# Shaping a nanobody against a biotin carboxyl carrier protein

A binder at this site must cover exposed hydrophobic side chains while accommodating the charges and backbone polar groups between them. Burying the former can pay, but burying the latter without a partner has a cost. The target is the biotin carboxyl carrier protein subunit of acetyl-CoA carboxylase from Gammaproteobacteria, possibly just one domain of it.

Target sequence: QHDIESHIAGNLWQVSVAEGTRVEAGDVLVILESMKMEIPLTAPVAGVVKEVRAQPGSPVRAGQRVVVIEEV

Starting nanobody: DVQLVESGGGVVQPGGSLRLSCVASGYTSSIILTGWYRQAPGKEREKVAHILDDGNTRYADSAKGRFTISRDESKNTVYLQMNSLRPEDTAAYYCRALSRRRAREYWGQGTLVTVSS

Computed backbone of the complex, before any changes:
């Protein structure tokens, strides 16, 4: 199980996956925003999305867990 | 892979309008964000607007109220309607797409917009 954390403080612009979505390493999970840039947050491993913990439009903190992936 | 082709650039007087088109082809179902960027001579490339695959749009401050990004899914085309054009809008305008697959980024070749009297 992998907890996927934001590296930055900013805003969550979009969630690109849902619970149950299969992903491969490198796939985009969410798009974050820091005042000047969209920042894709990507899967580190292949797996299935177990949980999405944030809503589009909400702020996020550095280190905040936004997605949980169960590695397959 | 995704290919992007821009069109619609040209020369226009201040106060005029142009509509840019970005036609996507290839594996377009993976696109999660399409945007317009511009680069004026001697300046860094900057975002103008983007549209997400859920339809949400965002604009740079310089574009708000004058430019509109929209999508026609039946044509795999994203538009930038540019109204009330000013000389400072003169730039090469580029279409960019971000794929969910491996966070791949695709760019078009650009279309030139010149605003001058």
């Amino acid at each position: 199980q992998h907890d996927i954390e934001s590296h930055i403080a900013g805003n969550l612009w979009q969630v690109s996956v849902a619970e149950g979505t299969r992903v491969e390493a490198g796939d985009v999970l969410v798009i974050l925003e820091s005042m000047k840039m969209e920042i894709p947050l990507t899967a580190p491993v292949a797996g299935v999305v177990k949980e999405v913990r944030a809503q589009p439009g909400s702020p996020v903190r550095a280190g905040q867990r936004v997605v949980v992936i169960e590695e397959v | 892979d995704v290919q992007l082709v821009e069109s619609g650039g040209g020369v226009v007087q201040p106060g005029g309008s142009l509509r840019l088109s970005c036609v996507a082809s290839g594996y377009t179902s993976s696109i999660i964000l399409t945007g317009w960027y511009r680069q004026a001579p001697g300046k860094e490339r900057e975002k103008v607007a983007h549209i997400l695959d859920d339809g949400n749009t965002r604009y740079a401050d310089s574009a708000k109220g004058r430019f509109t990004i929209s999508r026609d899914e039946s044509k795999n085309t994203v538009y930038l309607q540019m109204n009330s054009l000013r000389p400072e809008d003169t730039a090469a305008y580029y279409c960019r797409a971000l794929s969910r697959r491996r966070a791949r980024e695709y760019w078009g070749q650009g279309t030139l917009v010149t605003v001058s009297s």

The structures and binding effects described here all come from computation, and none has been measured. Numbering runs sequentially along each chain and follows no antibody scheme. Each step makes substitutions in the template, meaning the best nanobody so far, and is compared with it.

At the start, CDR2 lies against target W13 and Q14, and CDR1 against target V28, I31 and E38. Binder K47 and R96 form salt bridges to that glutamate, while CDR3 follows the target loop from A25 to V28.

## CDR1 and CDR2 on the target's strands

The first step is R58→Y, at a CDR2 arginine that packs against target W13. Computed binding goes up, and this becomes the template. The tyrosine keeps W13 and also reaches target K36, plausibly a better neighbour for a neutral ring than for another positive charge.

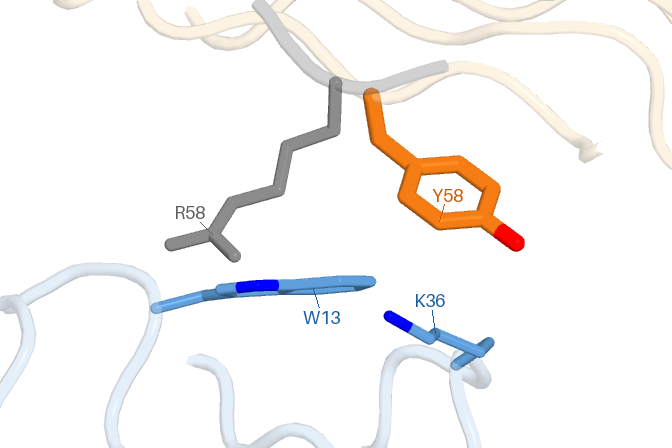
R58→Y beside target W13 and K36, with the old side chain in gray, the new one in orange and target residues in blue. Throughout, dashed lines are the polar contacts of just the one model drawn; some don't hold up in repeat predictions, and the text doesn't count them.

In L33→I/D53→N, the CDR1 leucine rests on target E38 and the CDR2 aspartate hydrogen-bonds to target Q14. The pair is predicted to be advantageous and is carried forward. Isoleucine adds contact with target I31, while asparagine preserves the hydrogen bond without a charge. Either could account for the gain.

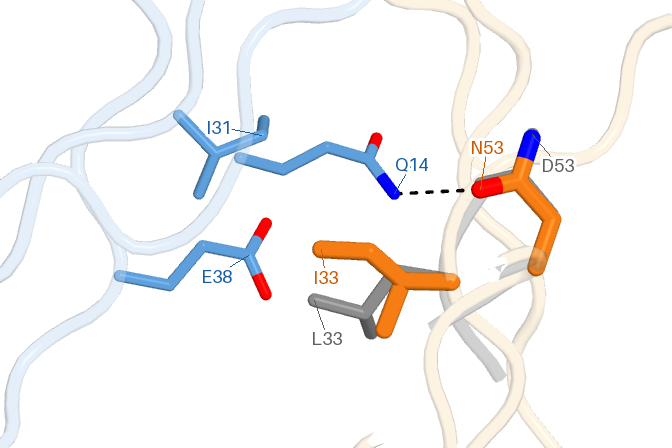
L33→I/D53→N with target Q14, I31 and E38.

I33→N puts an amide where the isoleucine meets target I31 and E38. Computed binding goes down, so isoleucine stays. The asparagine gives up both contacts and bonds to target Q14, while binder N53 loses its own bond to Q14 and binder Y58 loses target K36. Binder I32 and L52 pick up contacts, but these apparently do not repay the lost packing.

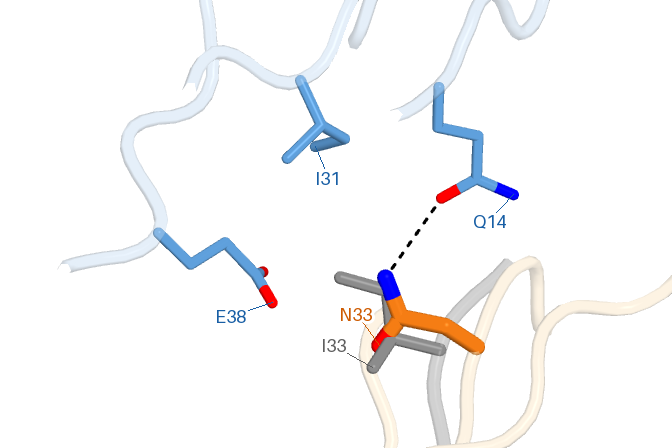
I33→N with target Q14, I31 and E38.

## CDR2 and CDR3 around target W13, I31 and E38

L98→H alters a CDR3 leucine that only grazes target I31, E38 and P40. The prediction is severely damaging, and the substitution is dropped. No reliable bound arrangement emerges. Such light contacts hardly explain this, though the leucine may support the shape of CDR3.

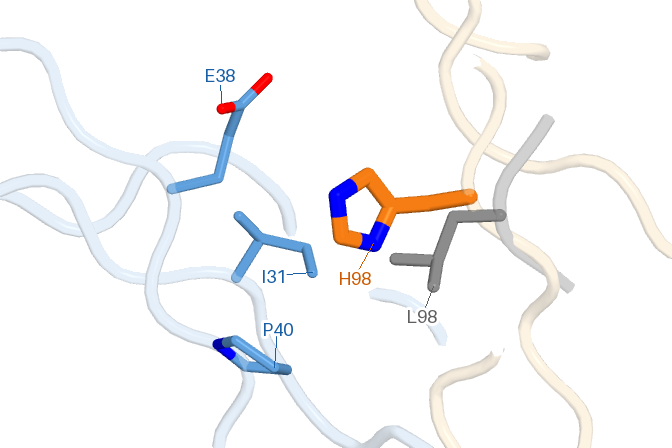
L98→H near target I31, E38 and P40.

N53→S shortens the binder side chain that hydrogen-bonds to target Q14. This is predicted to be tolerated, with no clear gain, and the template keeps asparagine. Serine makes the bond too, and binder L52 gains contact with Q14, suggesting that either small polar group will serve.

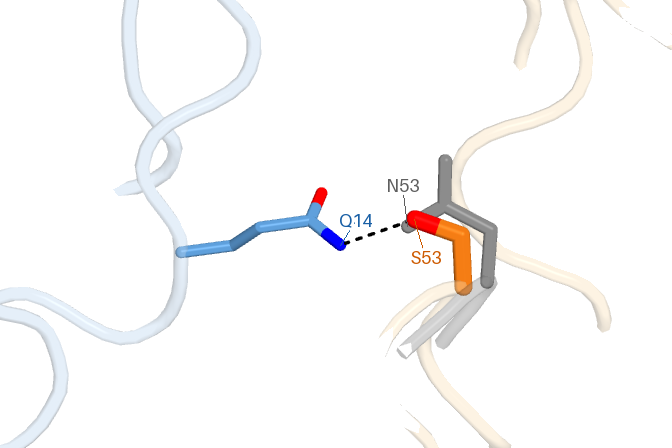
N53→S beside target Q14.

L52→F/L98→N changes both the CDR2 leucine lying on target W13 and the CDR3 leucine at the edge of target I31, E38 and P40. Computed binding falls sharply, and the pair is set aside. The phenylalanine spans target W13, Q14 and I31, whereas the asparagine merely brushes E38. The earlier histidine result casts suspicion on position 98, but this step cannot separate the two.

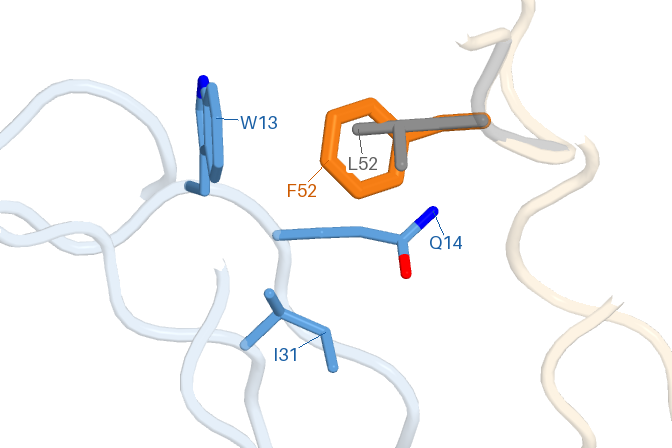
L52→F with target W13, Q14 and I31.

L98→Y/S99→G replaces that same CDR3 leucine and the adjacent serine, which lightly touches target V28. Together they are predicted to be very damaging, and neither is kept. The nanobody cannot be placed with confidence, so there are no new contacts to read. A larger ring and a more flexible backbone might each disturb the loop.

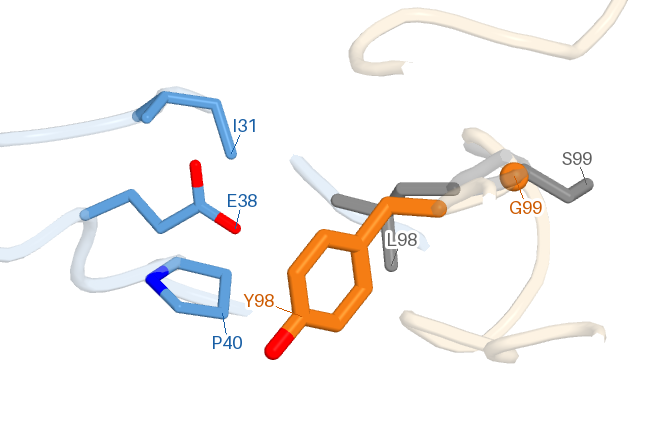
L98→Y/S99→G near target I31, E38 and P40.

Y58→R restores the original arginine where the tyrosine packs on target W13 and K36. Computed binding is essentially unchanged, and tyrosine remains. Arginine holds W13 but loses K36. The tyrosine's earlier advantage is not evident with binder I33 and N53 present, so it may depend on context.

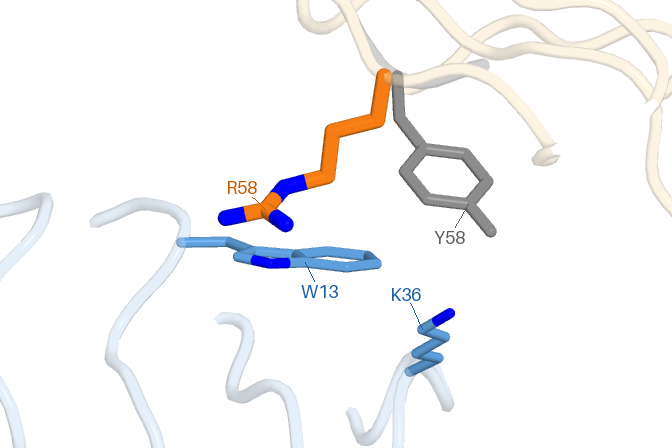
Y58→R beside target W13 and K36.

## The target's acidic loop and E38

R100→G removes a CDR3 side chain that packs on target S16 and V28 and forms a salt bridge to target D27. Its backbone also hydrogen-bonds to that of V28. Computed binding drops steeply, and the arginine is retained. The backbone bond survives and binder R101 takes over the salt bridge, yet the packing is gone. A nearby charge seems insufficient, and glycine may also loosen the loop.

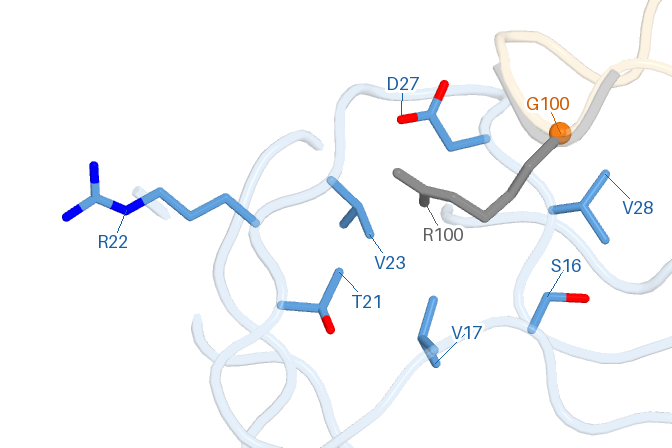
R100→G with target S16, V17, D27, V28 and nearby residues.

H50→E/R102→S changes a CDR2 histidine that lies against target W13 and a CDR3 arginine that hydrogen-bonds to the backbone of target A25 and, through its own backbone, to target D27. The combination is predicted to be highly damaging and is discarded. The glutamate loses W13 and sits near the like charge of target E38, while serine keeps only the D27 bond. Repulsion is a reasonable suspect, although both substitutions cost contacts.

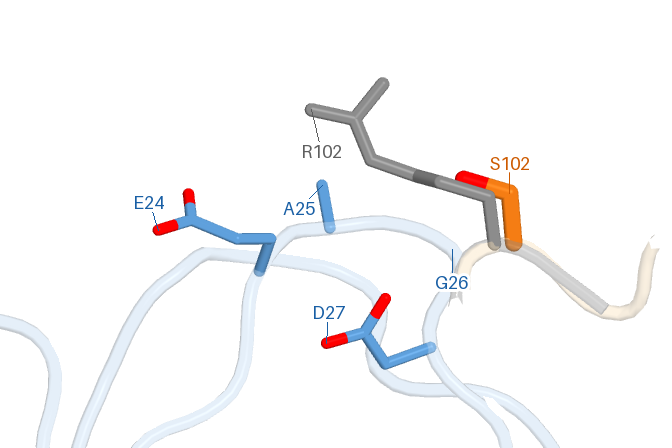
R102→S beside target E24, A25, G26 and D27.

R102→K tests the arginine bonded to target A25 and D27 on its own. Computed binding holds level, leaving the template as it is. Lysine preserves both bonds and adds a salt bridge to target E24, which may be too exposed to water to contribute much.

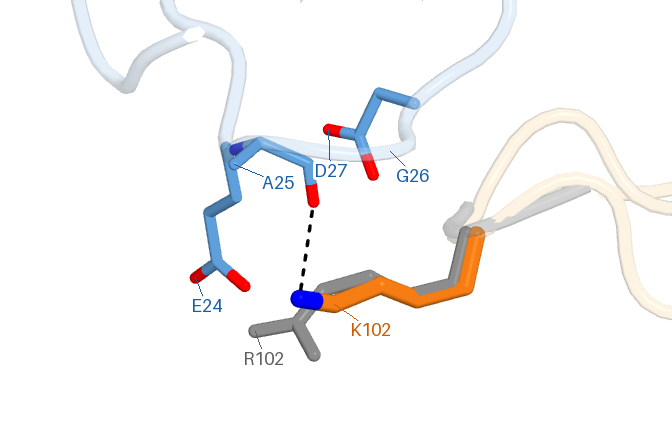
R102→K beside target E24, A25, G26 and D27.

R102→Q takes the charge from this same partner of target A25 and D27. It is predicted to be tolerated without improving matters, so arginine stays. Glutamine keeps both bonds and packs on target G26. Positive charge therefore appears dispensable here, at least when a long polar side chain remains.

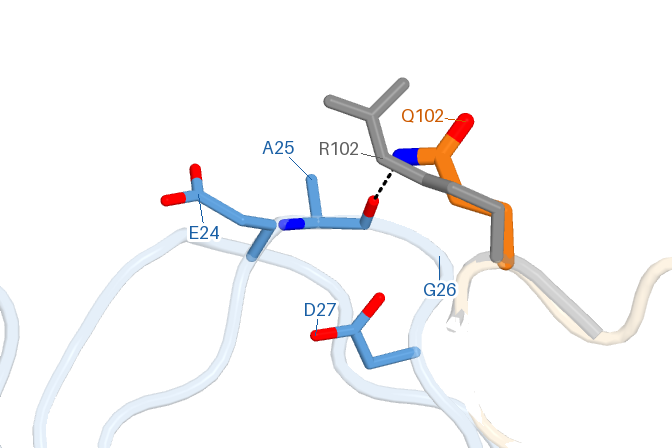
R102→Q beside target E24, A25, G26 and D27.

## The hydrophobic surface from target W13 to I31

I32→L/L98→I swaps isomers at the CDR1 residue covering target V28 and I31 and at the CDR3 residue skimming target I31, E38 and P40. Computed binding goes down heavily, and both are rejected. Binder L32 keeps the old contacts and adds target S16, but binder I98 has no persistent contact. Meanwhile binder I33 loses target I31, and binder R100 loses S16. Shape probably matters as well as hydrophobicity, though neither substitution is isolated.

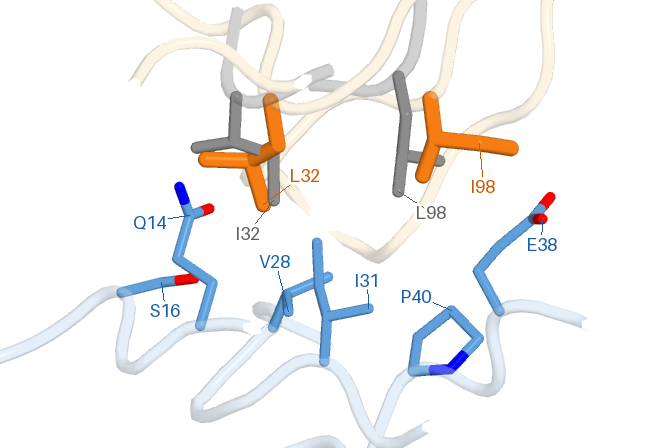
I32→L/L98→I with target Q14, S16, V28, I31, E38 and P40.

L52→T places a smaller, polar residue where the leucine touches target W13. The predicted effect is neutral, and the template is unchanged. Threonine trades W13 for target Q14, which binder I32 now touches too, perhaps offsetting the loss.

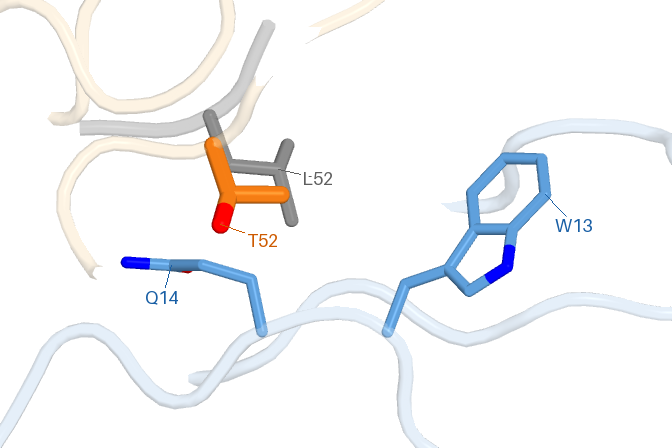
L52→T beside target W13 and Q14.

L52→F, this time alone, enlarges that same leucine on target W13. The substitution is predicted to be advantageous and enters the template. The ring covers target W13, Q14 and I31, and binder R100 gains contact with target V17. Phenylalanine likely fills a surface that leucine and threonine only partly cover. This also points to L98→N as the source of damage in the earlier pair.

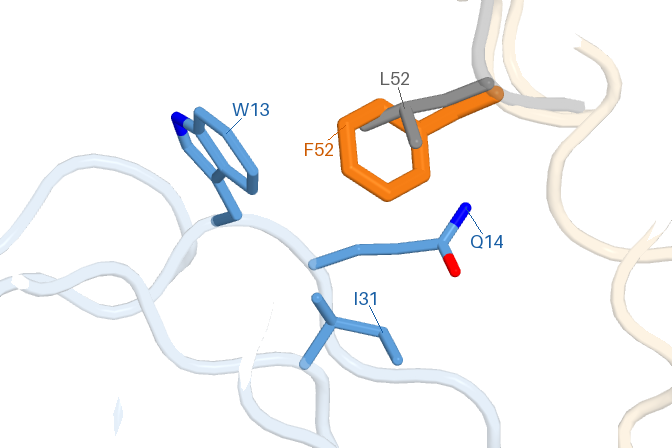
L52→F with target W13, Q14 and I31.

H50→F/D54→N alters the histidine against target W13 and a CDR2 aspartate just within reach of target Q14. Computed binding is much lower, and the pair is not adopted. Both new residues keep those contacts, and binder K47 gains a hydrogen bond to the backbone of target K36. However, binder I33 loses target E38, and binder R100 loses target V17. These shifts do not readily explain so large a fall or show which substitution causes it.

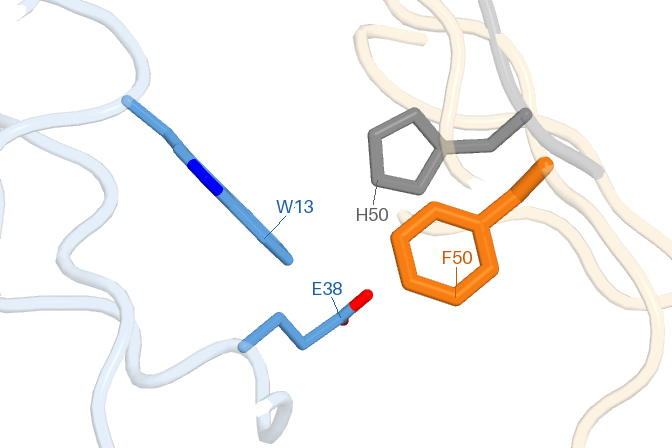
H50→F beside target W13 and E38.

## The assembled interface

The best design carries L33→I/L52→F/D53→N/R58→Y. Its computed binding is far above that of the starting nanobody, and its interface is predicted with confidence.

Final nanobody: DVQLVESGGGVVQPGGSLRLSCVASGYTSSIIITGWYRQAPGKEREKVAHIFNDGNTYYADSAKGRFTISRDESKNTVYLQMNSLRPEDTAAYYCRALSRRRAREYWGQGTLVTVSS

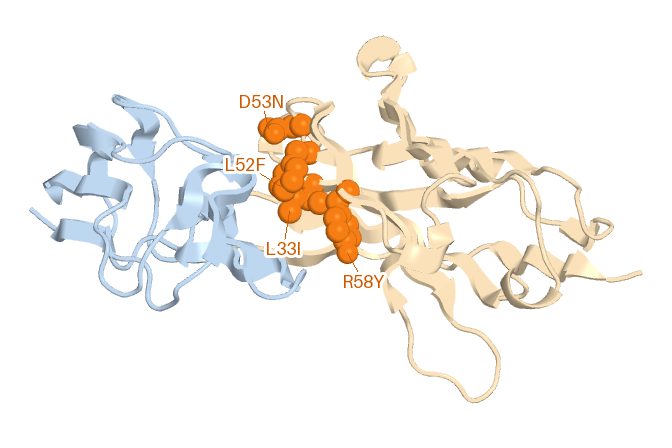
The whole final complex, with the target in pale blue, the binder in pale orange and side chains that differ from the start as orange spheres.

## What this target wants

The predictions favor continuous packing across target W13, V28 and I31, supplied by binder I32, I33, H50 and an aromatic F52. Binder position 58 can meet W13 with tyrosine or arginine, and position 53 can hydrogen-bond to target Q14 with asparagine or serine. Binder K47 and R96 pair with target E38, although neither is tested by substitution.

In CDR3, the predictions favor R100 for its combined packing and salt bridge to target D27. Backbone hydrogen bonds from binder positions 100, 102 and 103 run along target G26 to V28, and position 102 accepts arginine, lysine or glutamine.

They argue against asparagine at binder position 33, glycine at 100 and, less certainly, an acidic side chain near target E38. Binder H50 is best left alone, though it is only ever changed in pairs. So is binder L98: despite its faint contact with the target, every variant that replaces it has much weaker computed binding.